# Fitting an antibody to a surface of mixed charge

This site on a heavy metal-associated domain-containing protein from Ferrovibrio mixes arginines, acidic side chains and exposed backbone. A binder has to accommodate both signs of charge and compete with water for each hydrogen bond.

Target sequence: MYVLSIEGMTCEACKRAISTAIGLAAPGIPFEVDLARNQVRFNALPTTAQATVRNAIRDAGYGILETGSR

Starting antibody Fv: VH: QVHLVQSGSELKKPGASVKVSCKASGYTFTEYAIKWVRQAPGQGLEWMGWIDPEDGYTAYAQGFTGRFVFSLDTSVDTAFLEISSLKTEDTGIYYCATIDVEDDDEDDDTERQTSVWGRGTLVTVSS VL: QSVLTQPPSASGTPGQSVNISCSGSSSLMRNNDLYWYQQLPGTAPKLLIYRYTKRPSGVPDRFSGSKSDTSASLAISGLRSEDEADYYCATWDPSIRQNLFGGGTKLTVL

Predicted complex (target, then binder):
């Protein structure tokens, strides 16, 4: 499991923007956006896509507080 | 148990350089972004920017994009702030900080945040 | 232009309650996290409140936060002399991809 704690993700519009950015960056890879936990979670995210996903979130205007494989 | 230990005070002349260190302990260094904050004497706090130890990504606030460089040495879990071509207006206390995220023991759907700050490094620039 | 505005000072007597305000544009306040920090004299800042109303471990419940469309408030009940400090609000602003601080409020307890 690959987990990102997101700074600035506070609303449904924020969740939609982040979801769109991730969907474009990592097509076909399932993920969950959890507003209550301030997290994006992947059951499995290939190492080759990890930097691309982090940069997509940053480019959308959000911070990453914590990155961890679970 | 998370600690950020900063290097000691620096006295410099204009035009010199300084490198402030911020050594992390008590957690996996690559998991949390490191933020840098400046406080000029008698003034408020200013966010300078942040660095992500996971991949080395840096972001600098406006006004800090020139002479200020964030870096890492992951072999010793240390973040650095380097300031080149020092000016007297660079005098201030420089803090490193991270935001630690913890699960709430009584609510699995809610996480609690805390912050860990270094004690600050006073940099004095005078001729 | 993203700005967080705080009163420069606040005061109260021991045992009273005080509120410290933080205001900004409705778009900034509606769409972003808001933090409160305490800075005791001569020390590093400490996080009191995140996400407008949540307290980190170890922060007493006499510190509480609230929100409206254009402002947030830090309430301190049961004031104590050790609460004399500077208080800063801060937010994440996606348009600049950075946190920003309010100007700070010096709280005096008399």
């Amino acid at each position: 499991m690959y987990v990102l704690s997101i700074e600035g993700m506070t609303c449904e519009a924020c969740k939609r923007a982040i979801s769109t950015a991730i969907g474009l960056a990592a097509p076909g890879i399932p993920f969950e956006v959890d507003l209550a936990r301030n997290q994006v979670r992947f059951n499995a995210l290939p190492t080759t896509a990890q930097a691309t996903v982090r940069n997509a979130i940053r480019d959308a205007g959000y911070g990453i507080l914590e990155t961890g494989s679970r | 148990q998370v600690h950020l230990v900063q290097s000691g005070s620096e006295l410099k002349k204009p035009g010199a350089s300084v490198k402030v260190s911020c050594k992390a302990s008590g957690y996996t260094f690559t998991e949390y972004a490191i933020k840098w904050v400046r406080q000029a004497p008698g003034q408020g706090l200013e966010w300078m920017g942040w660095i992500d130890p996971e991949d080395g990504y840096t972001a600098y606030a406006q006004g800090f994009t020139g002479r200020f460089v964030f870096s890492l040495d992951t072999s010793v879990d240390t973040a650095f702030l380097e300031i080149s071509s020092l000016k007297t207006e660079d005098t201030g206390i420089y803090y490193c900080a991270t935001i630690d995220v913890e699960d709430d023991d009584e609510d699995d759907d809610t996480e609690r945040q805390t912050s860990v700050w270094g004690r600050g490094t006073l940099v004095t620039v005078s001729s | 232009q993203s700005v967080l505005t705080q009163p420069p000072s606040a005061s109260g007597t021991p045992g009273q309650s005080v509120n410290i305000s933080c205001s900004g544009s409705s778009s900034l306040m509606r769409n972003n996290d808001l933090y409160w920090y305490q800075q005791l004299p001569g020390t590093a800042p400490k996080l009191l409140i995140y996400r407008y109303t949540k307290r980190p471990s170890g922060v007493p419940d006499r510190f509480s936060g609230s929100k409206s469309d254009t402002s947030a408030s830090l309430a301190i009940s049961g004031l104590r002399s050790e609460d004399e400090a500077d208080y800063y609000c801060a937010t994440w602003d996606p348009s600049i991809r950075q946190n920003l601080f309010g100007g700070g409020t010096k709280l005096t307890v008399l």

Numbering is sequential along each chain. All structures and binding outcomes here are computed, and none has been measured. Each variant is compared with the parent, the best design up to that point.

## The light-chain CDR-L2 edge

What happens to binding in the light-chain R51H variant? It likely drops sharply. The arginine hydrogen-bonds to the backbone of target L35 and A36, and with histidine the complex cannot be modelled reliably. The shorter side chain may fail to reach that backbone.

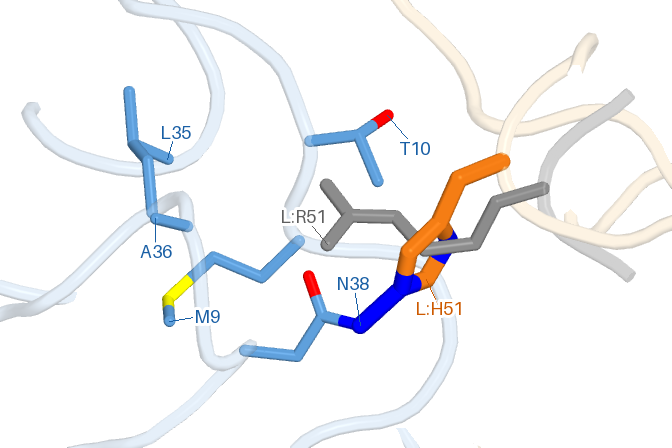
Light-chain R51H near target L35 and A36, with the old side chain gray, the new one orange and target residues blue. Each close-up shows one of several predicted models, with close polar atoms joined by dashes; the text goes by what most predictions agree on, which may be fewer bonds.

True or false: light-chain K54L would boost affinity. False; predicted affinity falls steeply. The lysine only grazes target A36, yet the variant has no dependable binding pose. So faint a contact does not explain the loss.

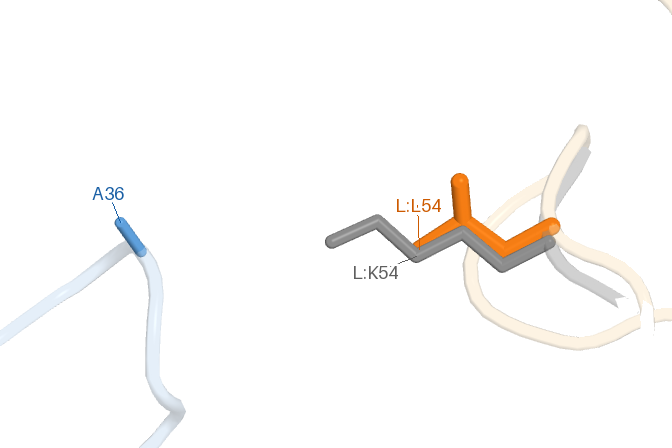
Light-chain K54L beside target A36.

## The heavy-chain loops

Does heavy-chain E54D+D108E make a better binder? No, a much worse one is predicted. Heavy-chain E54 lies against target R54 and T67, while D108 makes a backbone hydrogen bond to target R37. Both mutations preserve charge, yet the pose becomes uncertain. Side-chain length may matter, though neither mutation can be singled out.

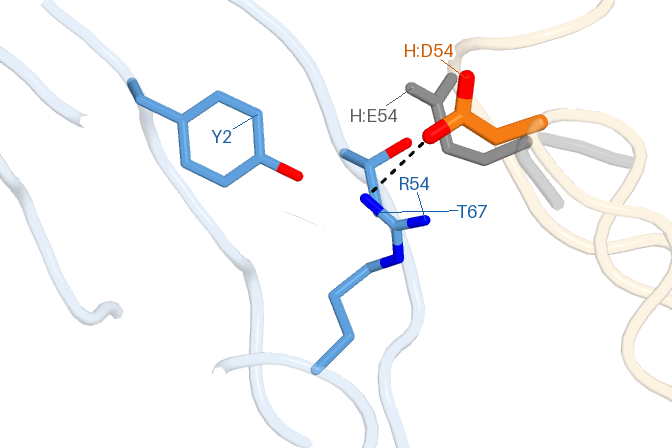
Heavy-chain E54D near target R54 and T67.

Does heavy-chain D52N undermine what the parent does well? Yes, predicted binding suffers badly. The aspartate in CDR-H2 forms a salt bridge with target R58, and the variant finds no convincing fit. Asparagine is similar in shape but neutral, which suggests that the charge matters.

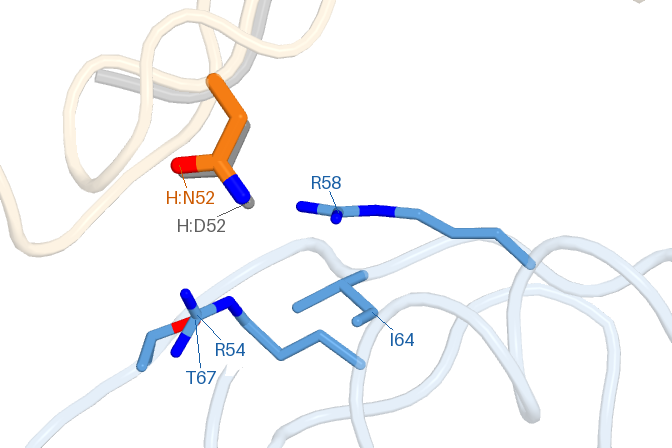
Heavy-chain D52N near target R54 and R58, with the variant laid onto the earlier design's pose.

Would you expect heavy-chain Y32W+Q113R to loosen the hold? No, it is predicted to tighten it. Tryptophan keeps the tyrosine's hydrogen bond and close contact with target E66, and arginine rests against target L65, which glutamine hardly reached. Heavy-chain V101 also meets L65, and heavy-chain E54 gains a salt bridge to target R54, although heavy-chain E111 loses its bond to target Q39. Fuller coverage of the leucine may help, but the mutations share the credit. This variant becomes the parent.

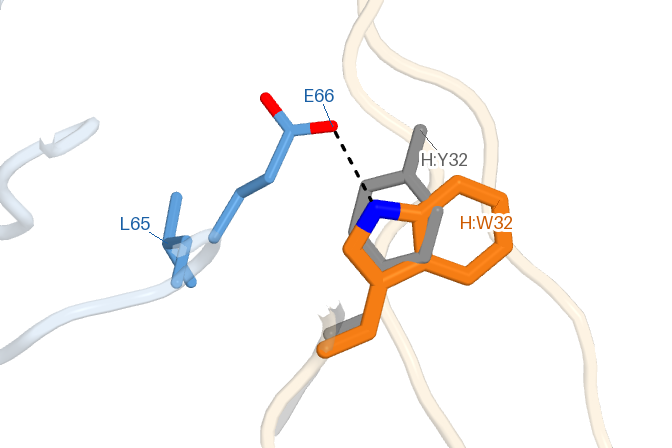
Heavy-chain Y32W beside target L65 and E66.

What would you expect from heavy-chain E31S + light-chain N32L? Expect far weaker binding. Heavy-chain E31 pairs backbone to backbone with target T67 but sits near the like charge of target E66. Light-chain N32 has a backbone hydrogen bond to target T10. Despite removing a possible repulsion, the variant yields no trustworthy complex, and either mutation could be responsible.

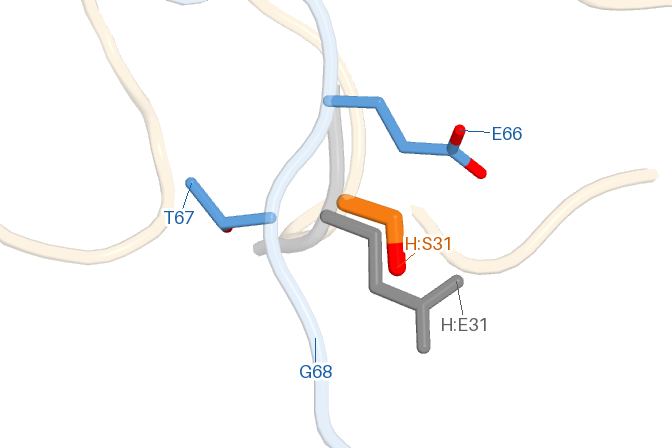
Heavy-chain E31S near target E66 and T67.

What happens to binding in the heavy-chain D103Y variant? It likely goes down a long way. In this parent, the CDR-H3 aspartate hydrogen-bonds to target Q39 and forms a salt bridge with target R70. Tyrosine gives up both and leans on target R37, apparently a poor exchange.

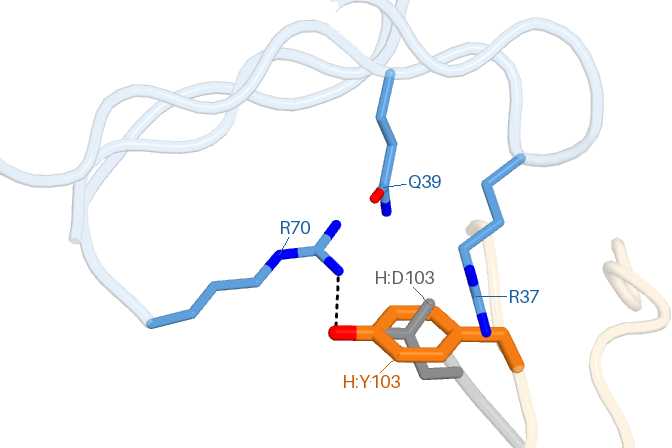
Heavy-chain D103Y among target R37, Q39 and R70.

True or false: heavy-chain E54D+D55E would raise affinity. False; modelled affinity goes down. The swapped acids keep their salt bridges, position 54 to target R54 and position 55 to target R54 and R58. Their snug contacts with R54 and T67 disappear, however, as does the backbone bond between heavy-chain A33 and target L65. Fit seems to count alongside charge.

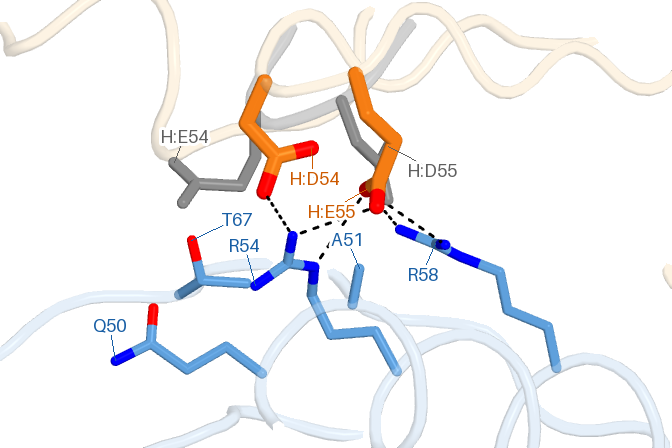
Heavy-chain E54D+D55E near target R54, R58 and T67.

## Where both chains face the target

Does light-chain N32K make a better binder? No, the prediction is for a worse one. Lysine rests against target T10, but the backbone hydrogen bond seen with asparagine is gone. A long, charged side chain may be poorly suited to this spot.

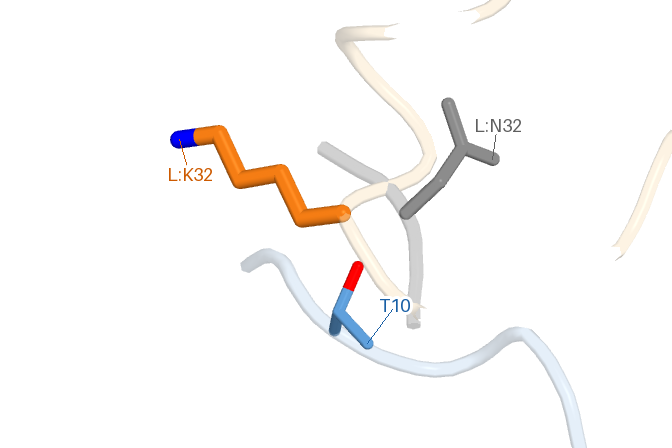
Light-chain N32K beside target T10.

Does heavy-chain T110V + light-chain Y35R undermine the parent's binding? Yes, severely, according to the prediction. Heavy-chain T110 has a backbone hydrogen bond to target R37, and light-chain Y35 hydrogen-bonds to target E7. Arginine could in principle pair with that glutamate, but no credible pose emerges, and the two mutations cannot be judged separately.

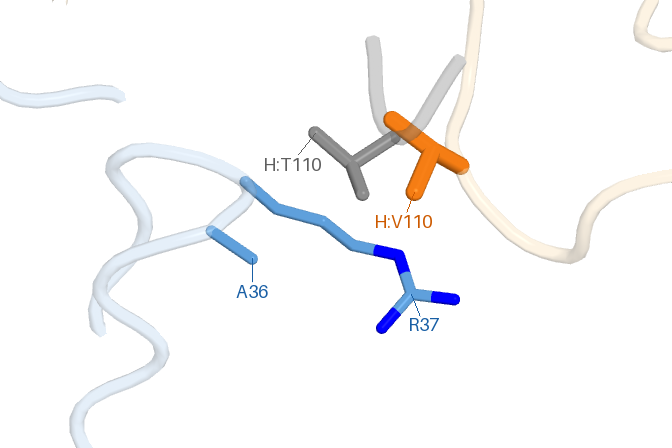
Heavy-chain T110V near target A36 and R37.

Would you expect heavy-chain K35F to loosen the hold? Yes, the modelled hold is far looser. The lysine forms a salt bridge with target E7, and with phenylalanine the antibody has no well-defined placement. A bulky, nonpolar ring probably leaves that carboxylate short of a partner.

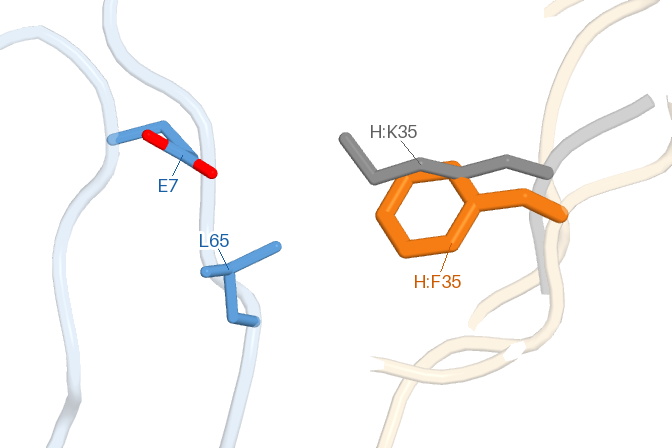
Heavy-chain K35F near target E7 and L65.

What would you expect from heavy-chain V101K? Expect weaker binding. Valine nestles against target S5, L65 and E66, and lysine trades this for a salt bridge with E66. Light-chain Y35 also loses its bond to target E7, and heavy-chain E54 and D55 lose contacts with target R54. The new ion pair apparently cannot make up for the poorer fit.

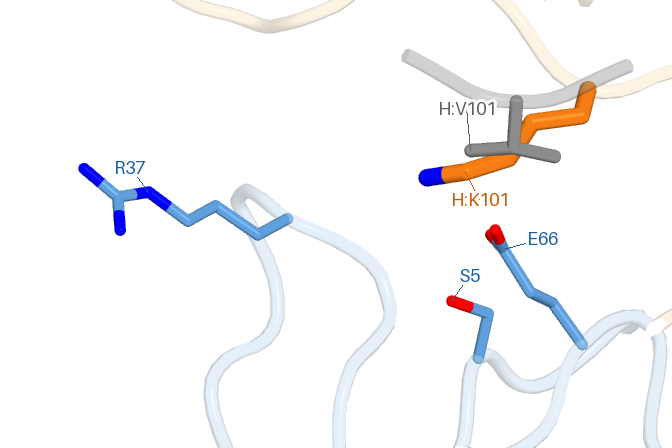
Heavy-chain V101K near target S5 and E66, with the old binder laid onto the new pose.

What happens to binding with heavy-chain D55N + light-chain N99V? It likely falls substantially. Heavy-chain D55 forms salt bridges with target R54 and R58, and light-chain N99 hydrogen-bonds to target E7. The variant removes a charge from one patch and a polar group from another, and its pose is unresolved. Either loss could matter.

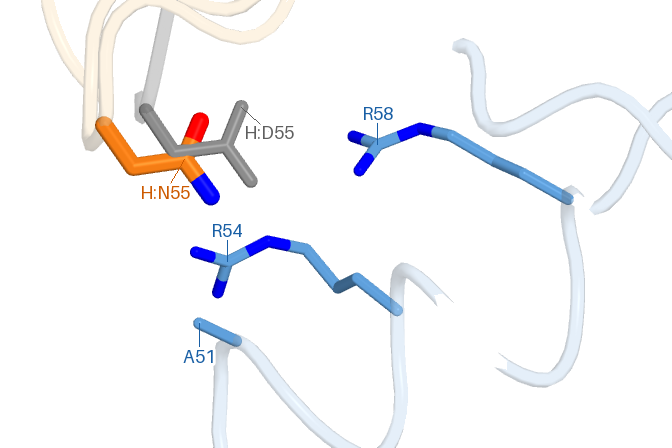
Heavy-chain D55N near target R54 and R58.

## The loops facing the target's strands and helix

True or false: heavy-chain W32K would boost affinity. True, predicted affinity goes up. Lysine stays against target E66 and replaces the tryptophan's hydrogen bond with a salt bridge, plausibly a better match for an acid. Elsewhere, heavy-chain D52 gains a salt bridge to target R54 as heavy-chain E54 loses one, and heavy-chain K35 loses its bridge to target E7. This variant is the new parent.

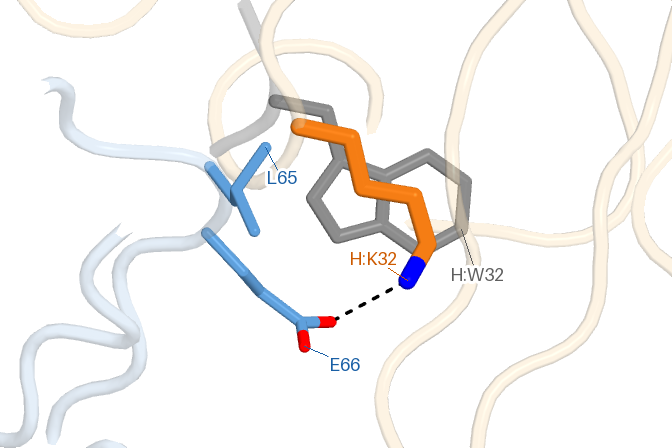
Heavy-chain W32K beside target L65 and E66.

Does heavy-chain D52S+D55A make a better binder? No, it is predicted to be far worse. Each aspartate pairs with both target R54 and R58, and without them no reliable complex forms in the model. As with the earlier neutral replacements, the arginines appear to need their acidic partners.

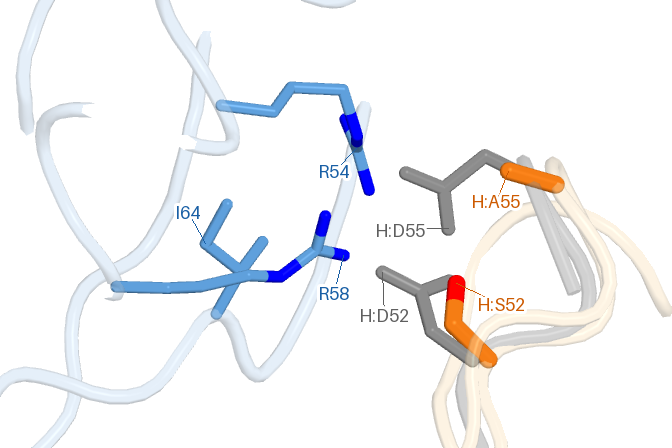
Heavy-chain D52S+D55A near target R54 and R58, with the variant laid onto the earlier design's pose.

Does heavy-chain E31I+A33Y undermine the parent's hold? Yes, predicted binding declines. Both positions keep their backbone bonds, to target T67 and L65 respectively, and isoleucine removes the like charge near target E66. But heavy-chain positions 31 and 54 no longer lie snugly against T67, and light-chain N31 loses contact with target C11. The changed side chains may shift how the antibody sits.

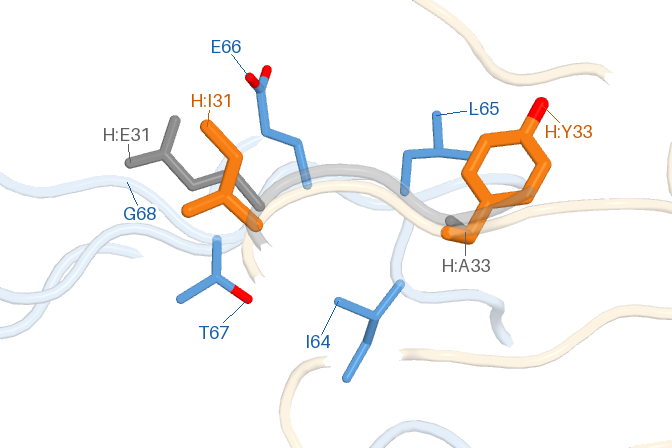
Heavy-chain E31I+A33Y along target L65, E66 and T67.

Would you expect light-chain N32I to loosen the hold? No, the computed hold is about the same. Isoleucine merely brushes target T10, with no backbone hydrogen bond. That bond seems dispensable in this parent, so its loss alone may not explain the lysine result. The parent keeps its asparagine.

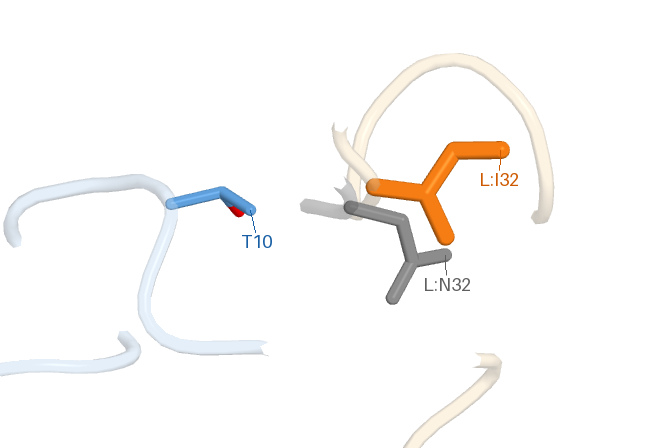
Light-chain N32I beside target T10.

What would you expect from heavy-chain D103Y in the present parent? Expect stronger binding, probably. Here the aspartate has no lasting target contact, while tyrosine hydrogen-bonds to target S5 and Q39 and lies against R37 and Q39. Heavy-chain V101 gains a backbone bond to target E66, and heavy-chain K35 regains its salt bridge with target E7. Unlike before, the mutation sacrifices no steady bonds at this position and adds new ones, which may explain the reversal. It is kept.

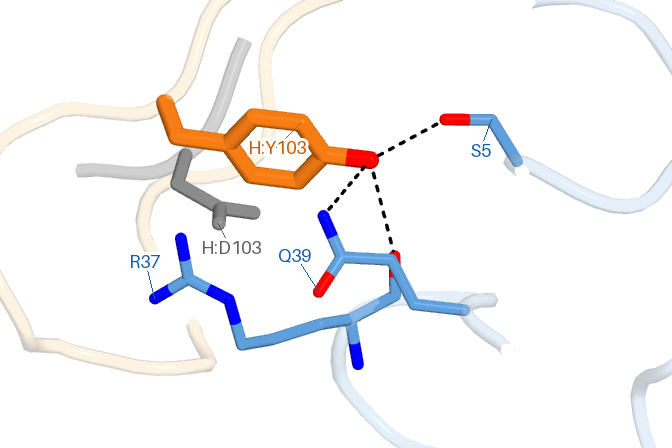
Heavy-chain D103Y among target S5, R37 and Q39.

## What this target wants

The best design carries heavy-chain Y32K+D103Y+Q113R. It is predicted to bind far better than the starting antibody, with a confidently modelled interface.

Final sequence: VH: QVHLVQSGSELKKPGASVKVSCKASGYTFTEKAIKWVRQAPGQGLEWMGWIDPEDGYTAYAQGFTGRFVFSLDTSVDTAFLEISSLKTEDTGIYYCATIDVEYDDEDDDTERRTSVWGRGTLVTVSS VL: QSVLTQPPSASGTPGQSVNISCSGSSSLMRNNDLYWYQQLPGTAPKLLIYRYTKRPSGVPDRFSGSKSDTSASLAISGLRSEDEADYYCATWDPSIRQNLFGGGTKLTVL

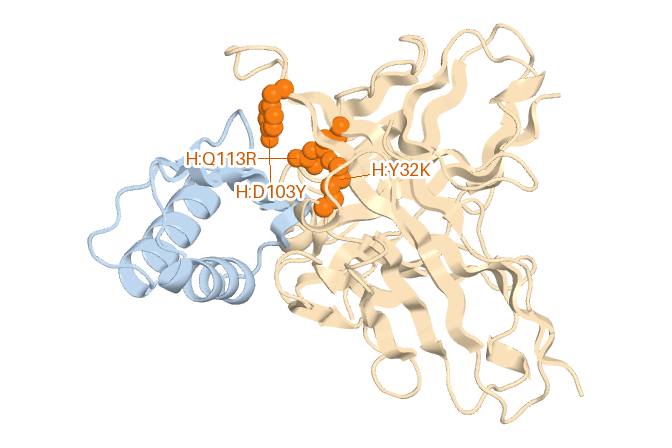
The whole final complex, with the target pale blue, the binder pale orange and side chains that differ from the start as orange spheres.

The predictions favor charges matched to their neighbors: aspartates at heavy-chain 52 and 55 for target R54 and R58, lysine at heavy-chain 32 for target E66, and lysine at heavy-chain 35 for target E7. Light-chain Y35 and N99 give E7 further hydrogen bonds, though neither was changed alone.

They also favor a close fit. Heavy-chain 31 and 33 pair with the target's backbone, a compact valine suits heavy-chain 101, and light-chain W92 covers target E7, G8, Y62 and G63. Tyrosine suits heavy-chain 103 when it can hydrogen-bond to target S5 and Q39.

The predictions argue against neutralizing or swapping the CDR-H2 acids, buying a salt bridge at the cost of packing, and replacing light-chain R51 or K54 with histidine or leucine, respectively. Light-chain 32 tolerates isoleucine, whereas lysine fares worse. Each mutation is best judged in the parent that will carry it.